# A minibinder against archaeal ribosomal protein eL24

The starting design was an 82-residue minibinder that set one strand and two helices against archaeal eL24, a protein of the large ribosomal subunit. All structures and binding outcomes described here were predicted by computation, and none was measured.

Target sequence: MTIMVKCSFCGTNIEPGTGKMFVKKDGKILYFCSRKCEKNLLVLKRKPRDTRWTAEAAAVKEGSKQ

Starting design: SEEYFEFNYNDDPEKTATTIETMIERLLKEAGKPKAAKKVKKIARREVKRAAKKAKSRLEFWLLVEQVIRKIIKLIRKIINS

A model of the two together, with the target as the first chain:
């Protein structure tokens, strides 16, 4: 079984068997590829769409440049 | 809230089971259903032990643990909504 898990902050694919899984109080599961992304989301409380180097920010920017 | 439950790739089955049990206790207590926690914790520990026996690698265990966690969250949600 091949599972492609994406980082909850930057949106890149996480290699199987690496990273961390966090389960939030509401039951949402978060995956992080690195401590950088973990800190950005959990400590610095940055939003992916507001952080220019993330996939979500790129998608939002492409949608608004029309 | 900043409340979350951390599961690391390198956690052994006992650590994993303990973290899931803590999650179950917290979620059911906050929802006013603390009496249900004992049964759900028993199910979770059984499922983690089964995953540990079934897994042929650390990666397979990690993937099975994710499925156990999703099953337990669904069970908790059903209890809370009942």
């Amino acid at each position: 079984m091949t599972i492609m898990v994406k980082c909850s902050f930057c949106g890149t694919n996480i290699e199987p068997g690496t990273g961390k899984m966090f389960v939030k109080k509401d039951g949402k599961i978060l995956y992080f590829c690195s401590r950088k992304c973990e800190k950005n989301l959990l400590v610095l409380k940055r939003k992916p769409r507001d952080t220019r180097w993330t996939a979500e920010a790129a998608a939002v920017k492409e949608g608004s440049k029309q | 809230s900043e409340e979350y439950f951390e599961f690391n790739y390198n956690d052994d089955p006992e650590k994993t089971a303990t973290t899931i049990e803590t999650m179950i206790e917290r979620l059911l207590k906050e929802a006013g259903k603390p009496k249900a926690a004992k049964k759900v914790k028993k199910i979770a520990r059984r499922e983690v032990k089964r995953a540990a026996k079934k897994a042929k690698s650390r990666l397979e265990f990690w993937l099975l643990v994710e499925q156990v966690i999703r099953k337990i969250i669904k069970l908790i949600r059903k209890i809370i909504n009942s």

Binder strand 1 paired with a target strand, Phe5 and Phe7 making backbone hydrogen bonds to target Val23 and Met21. Helix 3 lay across the target's sheet, with Trp62 against target Met21 and Glu66 hydrogen-bonded to target Tyr31. Glu6 in the strand and Glu30 in helix 1 formed salt bridges with target Lys20 and Lys25, respectively. Residues belong to the binder unless marked as the target's.

## Helix 3 and the target's sheet

Predicted binding with p.Lys49Arg/p.Val65Thr/p.Ser82Asn held about level. Positions 49 and 82 had no lasting target contact before or after, and Thr65 in helix 3 only grazed target Met21. The starting sequence remained the working design.

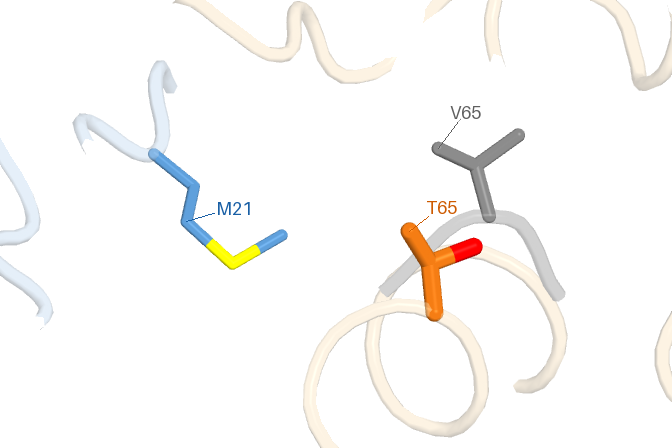
The p.Val65Thr change beside target Met21, with the old side chain gray, the new one orange and the target blue. Each close-up shows one of several predicted models, with close polar atoms joined by dashes; the text follows the consensus of the predictions, so the two can differ.

Per the model, p.Trp62Leu/p.Ile73Phe probably enhanced recognition of the target. Ile73 had rested only on target Gly27, whereas the broader phenyl ring also covered target Val23, Lys25 and Asp26. Leu62 kept target Met21 but gave up target Lys20. The ring's wider coverage may have helped, though the changes were not separated. This candidate became the working design.

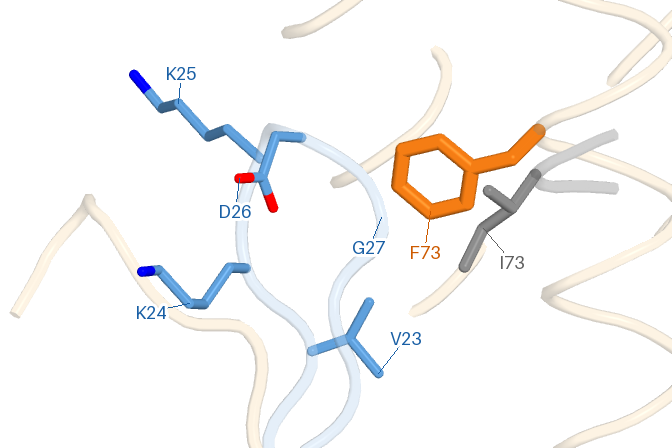
The p.Ile73Phe change with target Val23 through Gly27.

With p.Tyr9Gln/p.Leu62Phe, modelled target engagement improved over the working design. In the loop after strand 1, Tyr9 had leaned on target Gly17 and Thr18. Gln9 added hydrogen bonds to the backbone of both and of target Glu15, a natural role for an amide beside an exposed loop. Phe62 reached target Lys20 and Tyr31 as well as Met21. Both changes were carried forward.

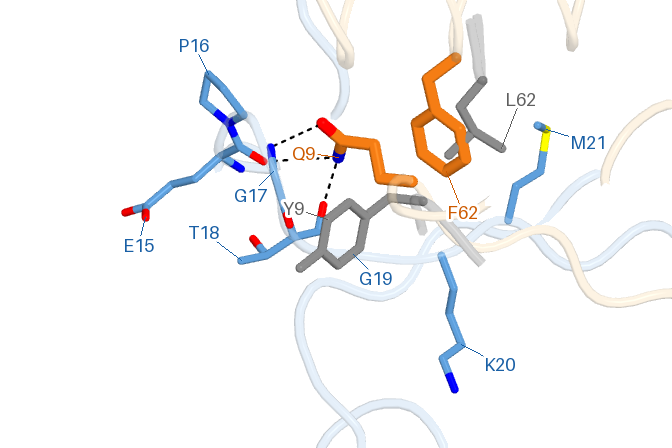
The p.Tyr9Gln/p.Leu62Phe changes with target Glu15 through Met21.

The predicted interface after p.Glu6Tyr/p.Arg70Lys was plausibly less stable. Tyr6 still lay on target Phe22 but lost the glutamate's packing and salt bridge with target Lys20. Since Lys70 met target Ile29 just as arginine had, the missing charge pair seemed the likelier cause. The candidate was dropped.

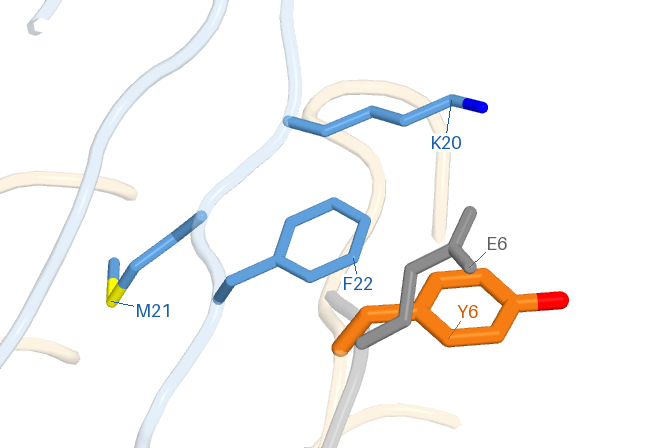
The p.Glu6Tyr change with target Lys20, Met21 and Phe22.

Candidate p.Arg58Pro/p.Phe62Leu/p.Leu63Val showed a gain in predicted affinity. Leu62 kept the ring's partners, target Lys20, Met21 and Tyr31, while the shorter Val63 drew back from target Ile3 and Val5. Position 58 made no persistent contact either way. The contacts did not explain the gain, although proline may have steadied the start of helix 3. All three changes entered the working design.

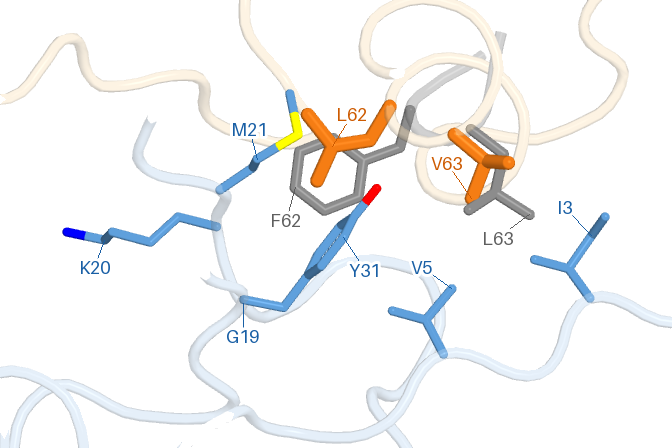
The p.Phe62Leu/p.Leu63Val changes with target Ile3, Val5, Lys20, Met21 and Tyr31.

## Strand 1 and its flanking loops

Carrying p.Asn8Ser/p.Arg26Tyr, the binder was expected to attach with about equal firmness. Ser8, like asparagine, only brushed the target near its Lys20. Tyr26 in helix 1 found a new contact on target Lys25, but Glu3 lost a salt bridge to that lysine, perhaps an even trade. The working design stood.

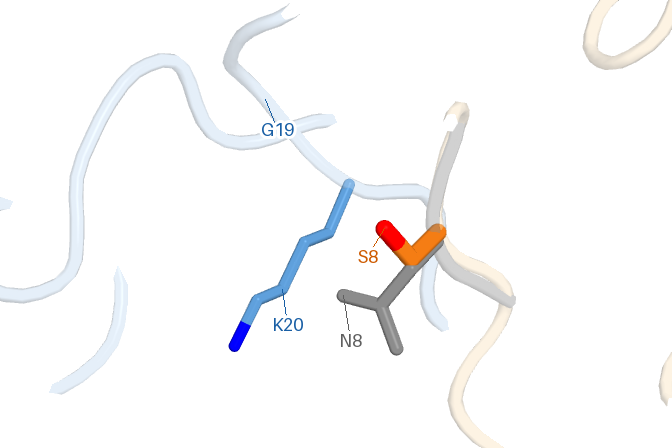
The p.Asn8Ser change with target Gly19 and Lys20.

Computed binding with p.Tyr4Ile/p.Glu6Trp/p.Gln9Glu worsened sharply. Ile4 no longer reached target Lys24, and Trp6 lay against target Lys20 without the salt bridge. Glu9 lost the hydrogen bonds to the backbone of target Glu15 and Thr18, possibly because a carboxylate cannot donate them as an amide can. Any of these could have contributed, and none of the changes was kept.

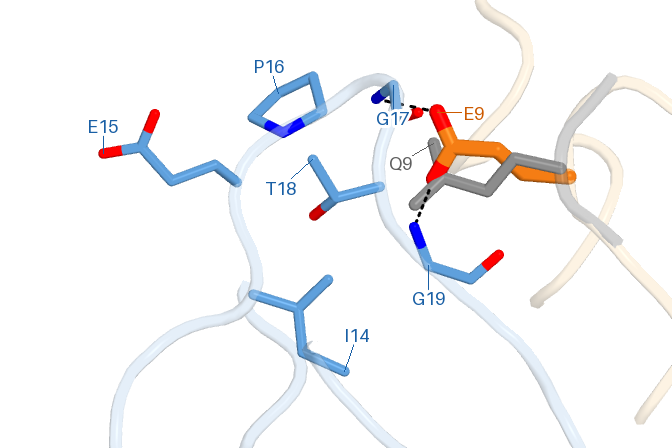
The p.Gln9Glu change with target Ile14 through Gly19.

The model suggested that p.Lys71Leu/p.Lys74Arg probably left recognition intact. Neither helix 3 position engaged the target with its old or new side chain, which fitted the flat result. The working design was retained.

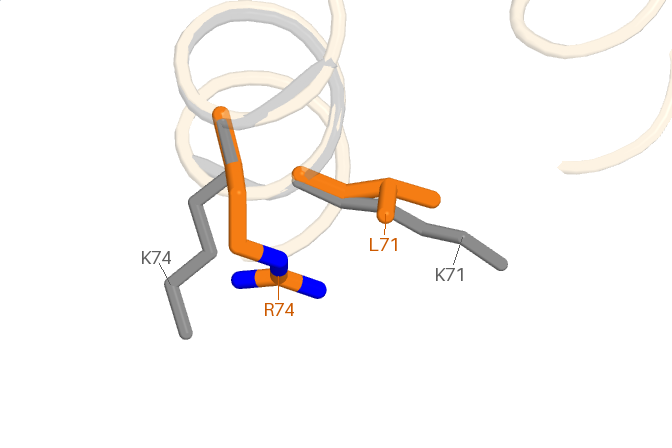
The p.Lys71Leu/p.Lys74Arg changes, with no target residue near enough to draw.

Under p.Tyr4Glu/p.Asn10His/p.Leu62Tyr, predicted engagement fell far below that of the working design. Glu4 lost the tyrosine's hydrophobic contact with target Leu42, and position 10 stayed clear of the target. Tyr62 kept the leucine's partners and added hydrogen bonds to the backbone of target Lys20 and Met21. The lost packing, or the cost of burying a hydroxyl, may have outweighed those bonds. The candidate was set aside.

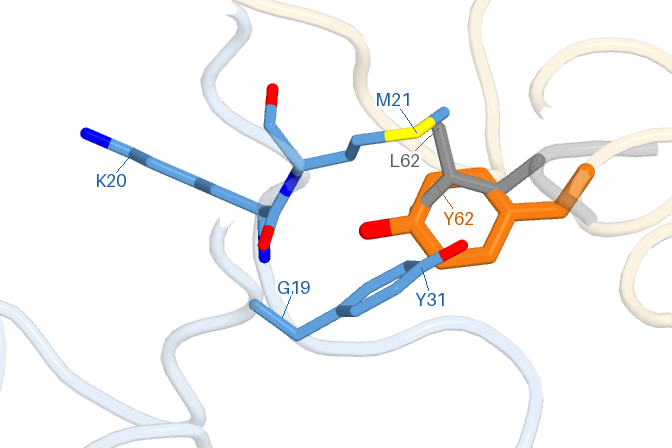
The p.Leu62Tyr change with target Gly19, Lys20, Met21 and Tyr31.

## The target's loops and neighbouring strands

After p.Glu30Trp/p.Leu59Tyr/p.Val65Met, the modelled interface looked much less stable. Trp30 still touched target Lys25 but could not pair with its charge. Leu59, early in helix 3, had nestled among target Ile3, Ile14 and Pro16; the larger Tyr59 exchanged packing on target Ile3 for hydrogen bonds to the backbone of target Ile3 and Val5. Met65, like valine, only skimmed target Met21. Nothing was carried forward.

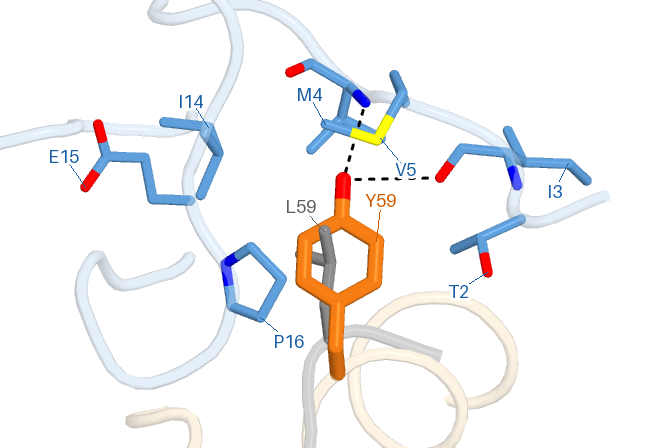
The p.Leu59Tyr change with target Thr2 through Val5 and Ile14 through Pro16.

Candidate p.Asn8Glu/p.Gln9Thr/p.Leu59Tyr showed a large loss in predicted affinity. Glu8 settled against target Lys20, but the shorter Thr9 lost target Glu15 and Pro16. Tyr59 again bonded to the target backbone, while giving up packing on target Ile3 and Ile14. Two poor results with Tyr59 suggested that this nonpolar patch preferred leucine, though other changes accompanied it each time. The candidate was discarded.

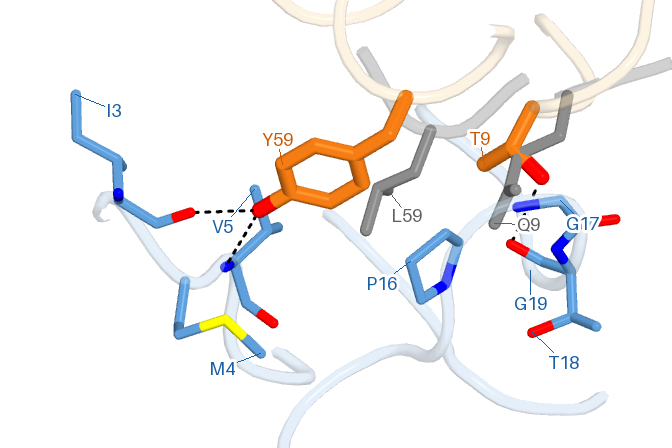
The p.Gln9Thr/p.Leu59Tyr changes with target Ile3 through Val5 and Pro16 through Gly19.

With p.Phe5Trp/p.Leu62Phe/p.Glu66Leu, the binder was predicted to attach far less firmly. Trp5 preserved the strand pairing and added contact with target Lys25. Leu66 could not make the glutamate's hydrogen bond to target Tyr31, and neither it nor Phe62 lay against that ring. Phe62 had appeared in an earlier improvement, so suspicion fell more on position 66. The working design was unchanged.

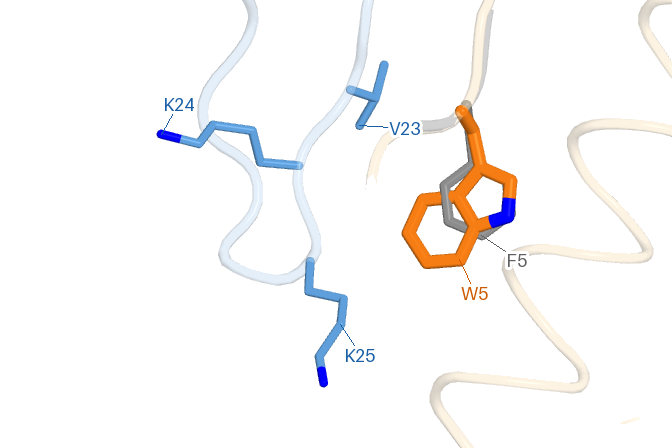
The p.Phe5Trp change with target Val23, Lys24 and Lys25.

Predicted binding with p.Gln9Tyr/p.Phe73Ile worsened. Both changes restored starting residues. Tyr9 lost the glutamine's hydrogen bonds along the target loop, despite gaining a backbone bond to target Gly19. Ile73 scarcely reached target Val23 and Gly27, which the phenyl ring had covered. This agreed with the earlier gains without telling the two positions apart, and the reversions were not kept.

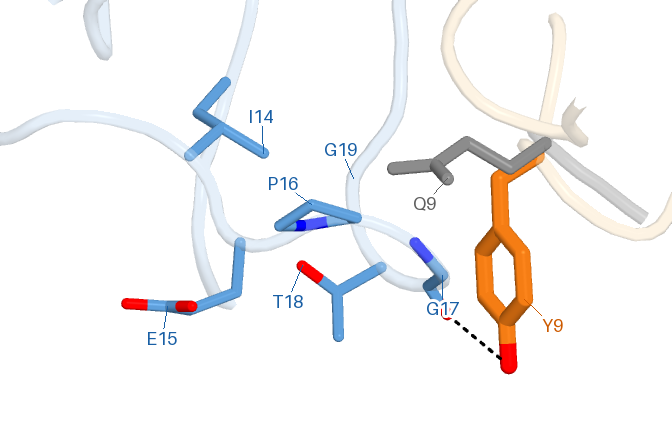
The p.Gln9Tyr change with target Ile14 through Gly19.

## Around target Met21 and Lys25

According to the model, p.Val65Ile/p.Lys78Arg probably preserved recognition. The extra carbon of Ile65 turned a glancing contact with target Met21 into real packing, with no evident benefit, and position 78 remained off the interface. Neither change was adopted.

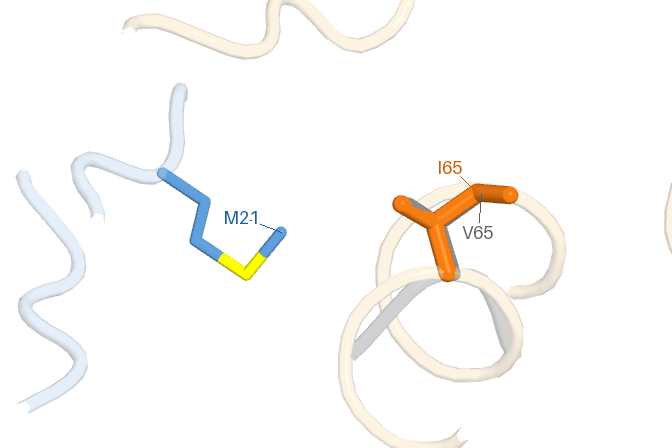
The p.Val65Ile change with target Met21.

The effect of p.Glu30Tyr/p.Ile69His was to reduce computed engagement relative to the working design. Tyr30 lost the salt bridge to target Lys25 and found no other partner. His69 stayed on target Val23 but placed a polar ring against a nonpolar side chain. Either could have been costly, and both were dropped.

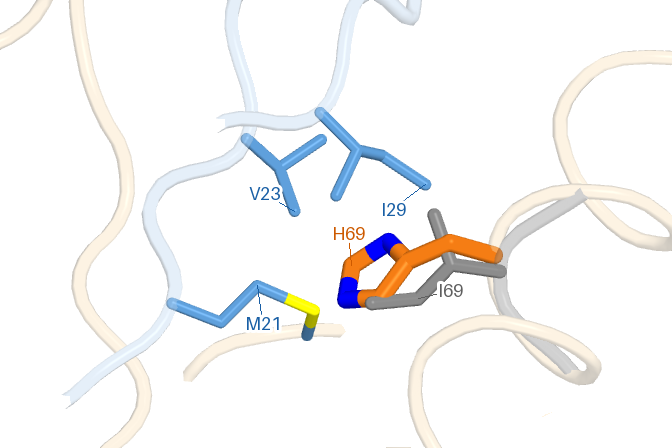
The p.Ile69His change with target Met21, Val23 and Ile29.

The modelled interface after p.Glu30Asp/p.Arg70Glu was plausibly as stable as before. Asp30, though shorter, maintained the salt bridge to target Lys25. Glu70 reversed a charge and largely let go of target Ile29, which suggested that little depended on that contact. The working design stayed in place.

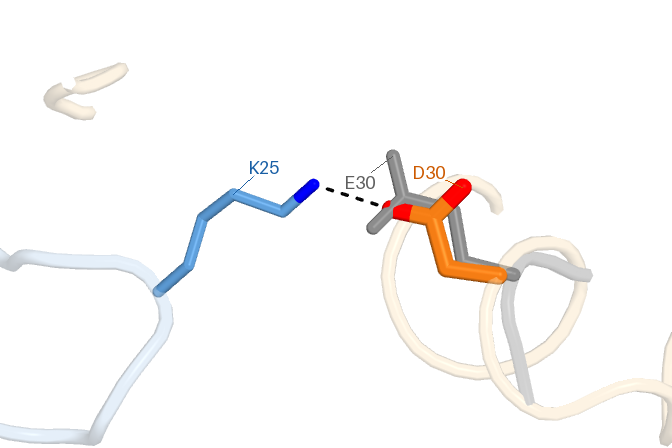
The p.Glu30Asp change with target Lys25.

Candidate p.Glu2Asp/p.Ser57Asn/p.Glu66Gln showed essentially no change in predicted affinity. Position 2 remained free of the target, and Asn57 just brushed target Pro16. Gln66 reproduced the glutamate's packing and its hydrogen bond to target Tyr31, implying that this site did not need a charge. The candidate was not taken up.

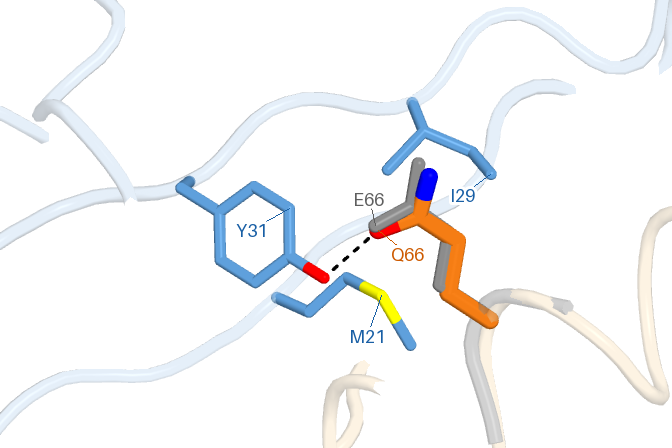
The p.Glu66Gln change with target Met21, Ile29 and Tyr31.

Carrying p.Glu2Pro/p.Gln9Ala/p.Arg26Tyr, the binder was expected to attach more firmly. Ala9 gave up the glutamine's hydrogen bonds but sat against target Thr18 and Gly19, bonding backbone to backbone with the latter. Pro58 and Leu59 gained contacts with target Gly17 and Val5, respectively, so the small side chain may have allowed a closer fit. Tyr26 again lay on target Lys25, as it had in an earlier neutral candidate, and Pro2 had no lasting contact. No single change could be credited, and all three were kept.

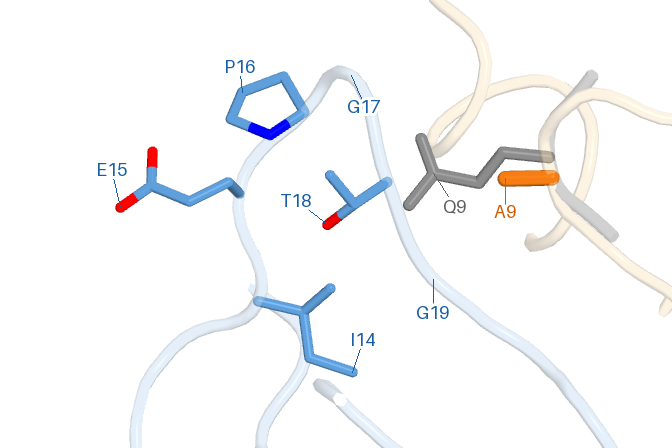
The p.Gln9Ala change with target Ile14 through Gly19.

## The whole interface

That candidate was the best overall, with a confidently modelled interface and predicted binding far better than at the start. It carried p.Glu2Pro/p.Tyr9Ala/p.Arg26Tyr/p.Arg58Pro/p.Trp62Leu/p.Leu63Val/p.Ile73Phe.

Final design: SPEYFEFNANDDPEKTATTIETMIEYLLKEAGKPKAAKKVKKIARREVKRAAKKAKSPLEFLVLVEQVIRKIFKLIRKIINS

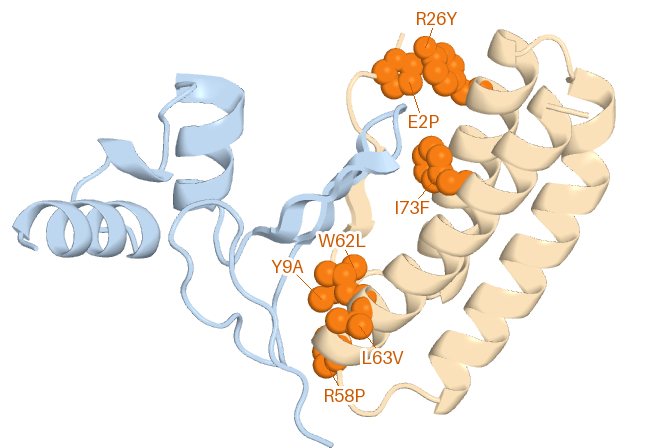
The final complex, with the target pale blue, the binder pale orange and side chains that differ from the start as orange spheres.

The predictions favored a strand paired with the target through Phe5 and Phe7, supported by hydrophobic packing: Tyr4 on target Phe22 and Leu42, Leu59 among target Ile3, Ile14 and Pro16, Leu62 on target Met21, Ile69 on target Val23, and Phe73 across the target's Lys25 loop. They also favored acids at positions 6 and 30, near target Lys20 and Lys25, although the latter salt bridge was not evident in the final complex. Position 66 accepted glutamate or glutamine as a partner for target Tyr31, and position 9 did best with alanine or glutamine.

Because changes always came in groups, the things to avoid remained inferences. The predictions disfavored candidates with aromatics in place of the acids at 6 or 30, tyrosine at 59 or 62, histidine at 69, leucine at 66, or a nonaromatic residue at 4.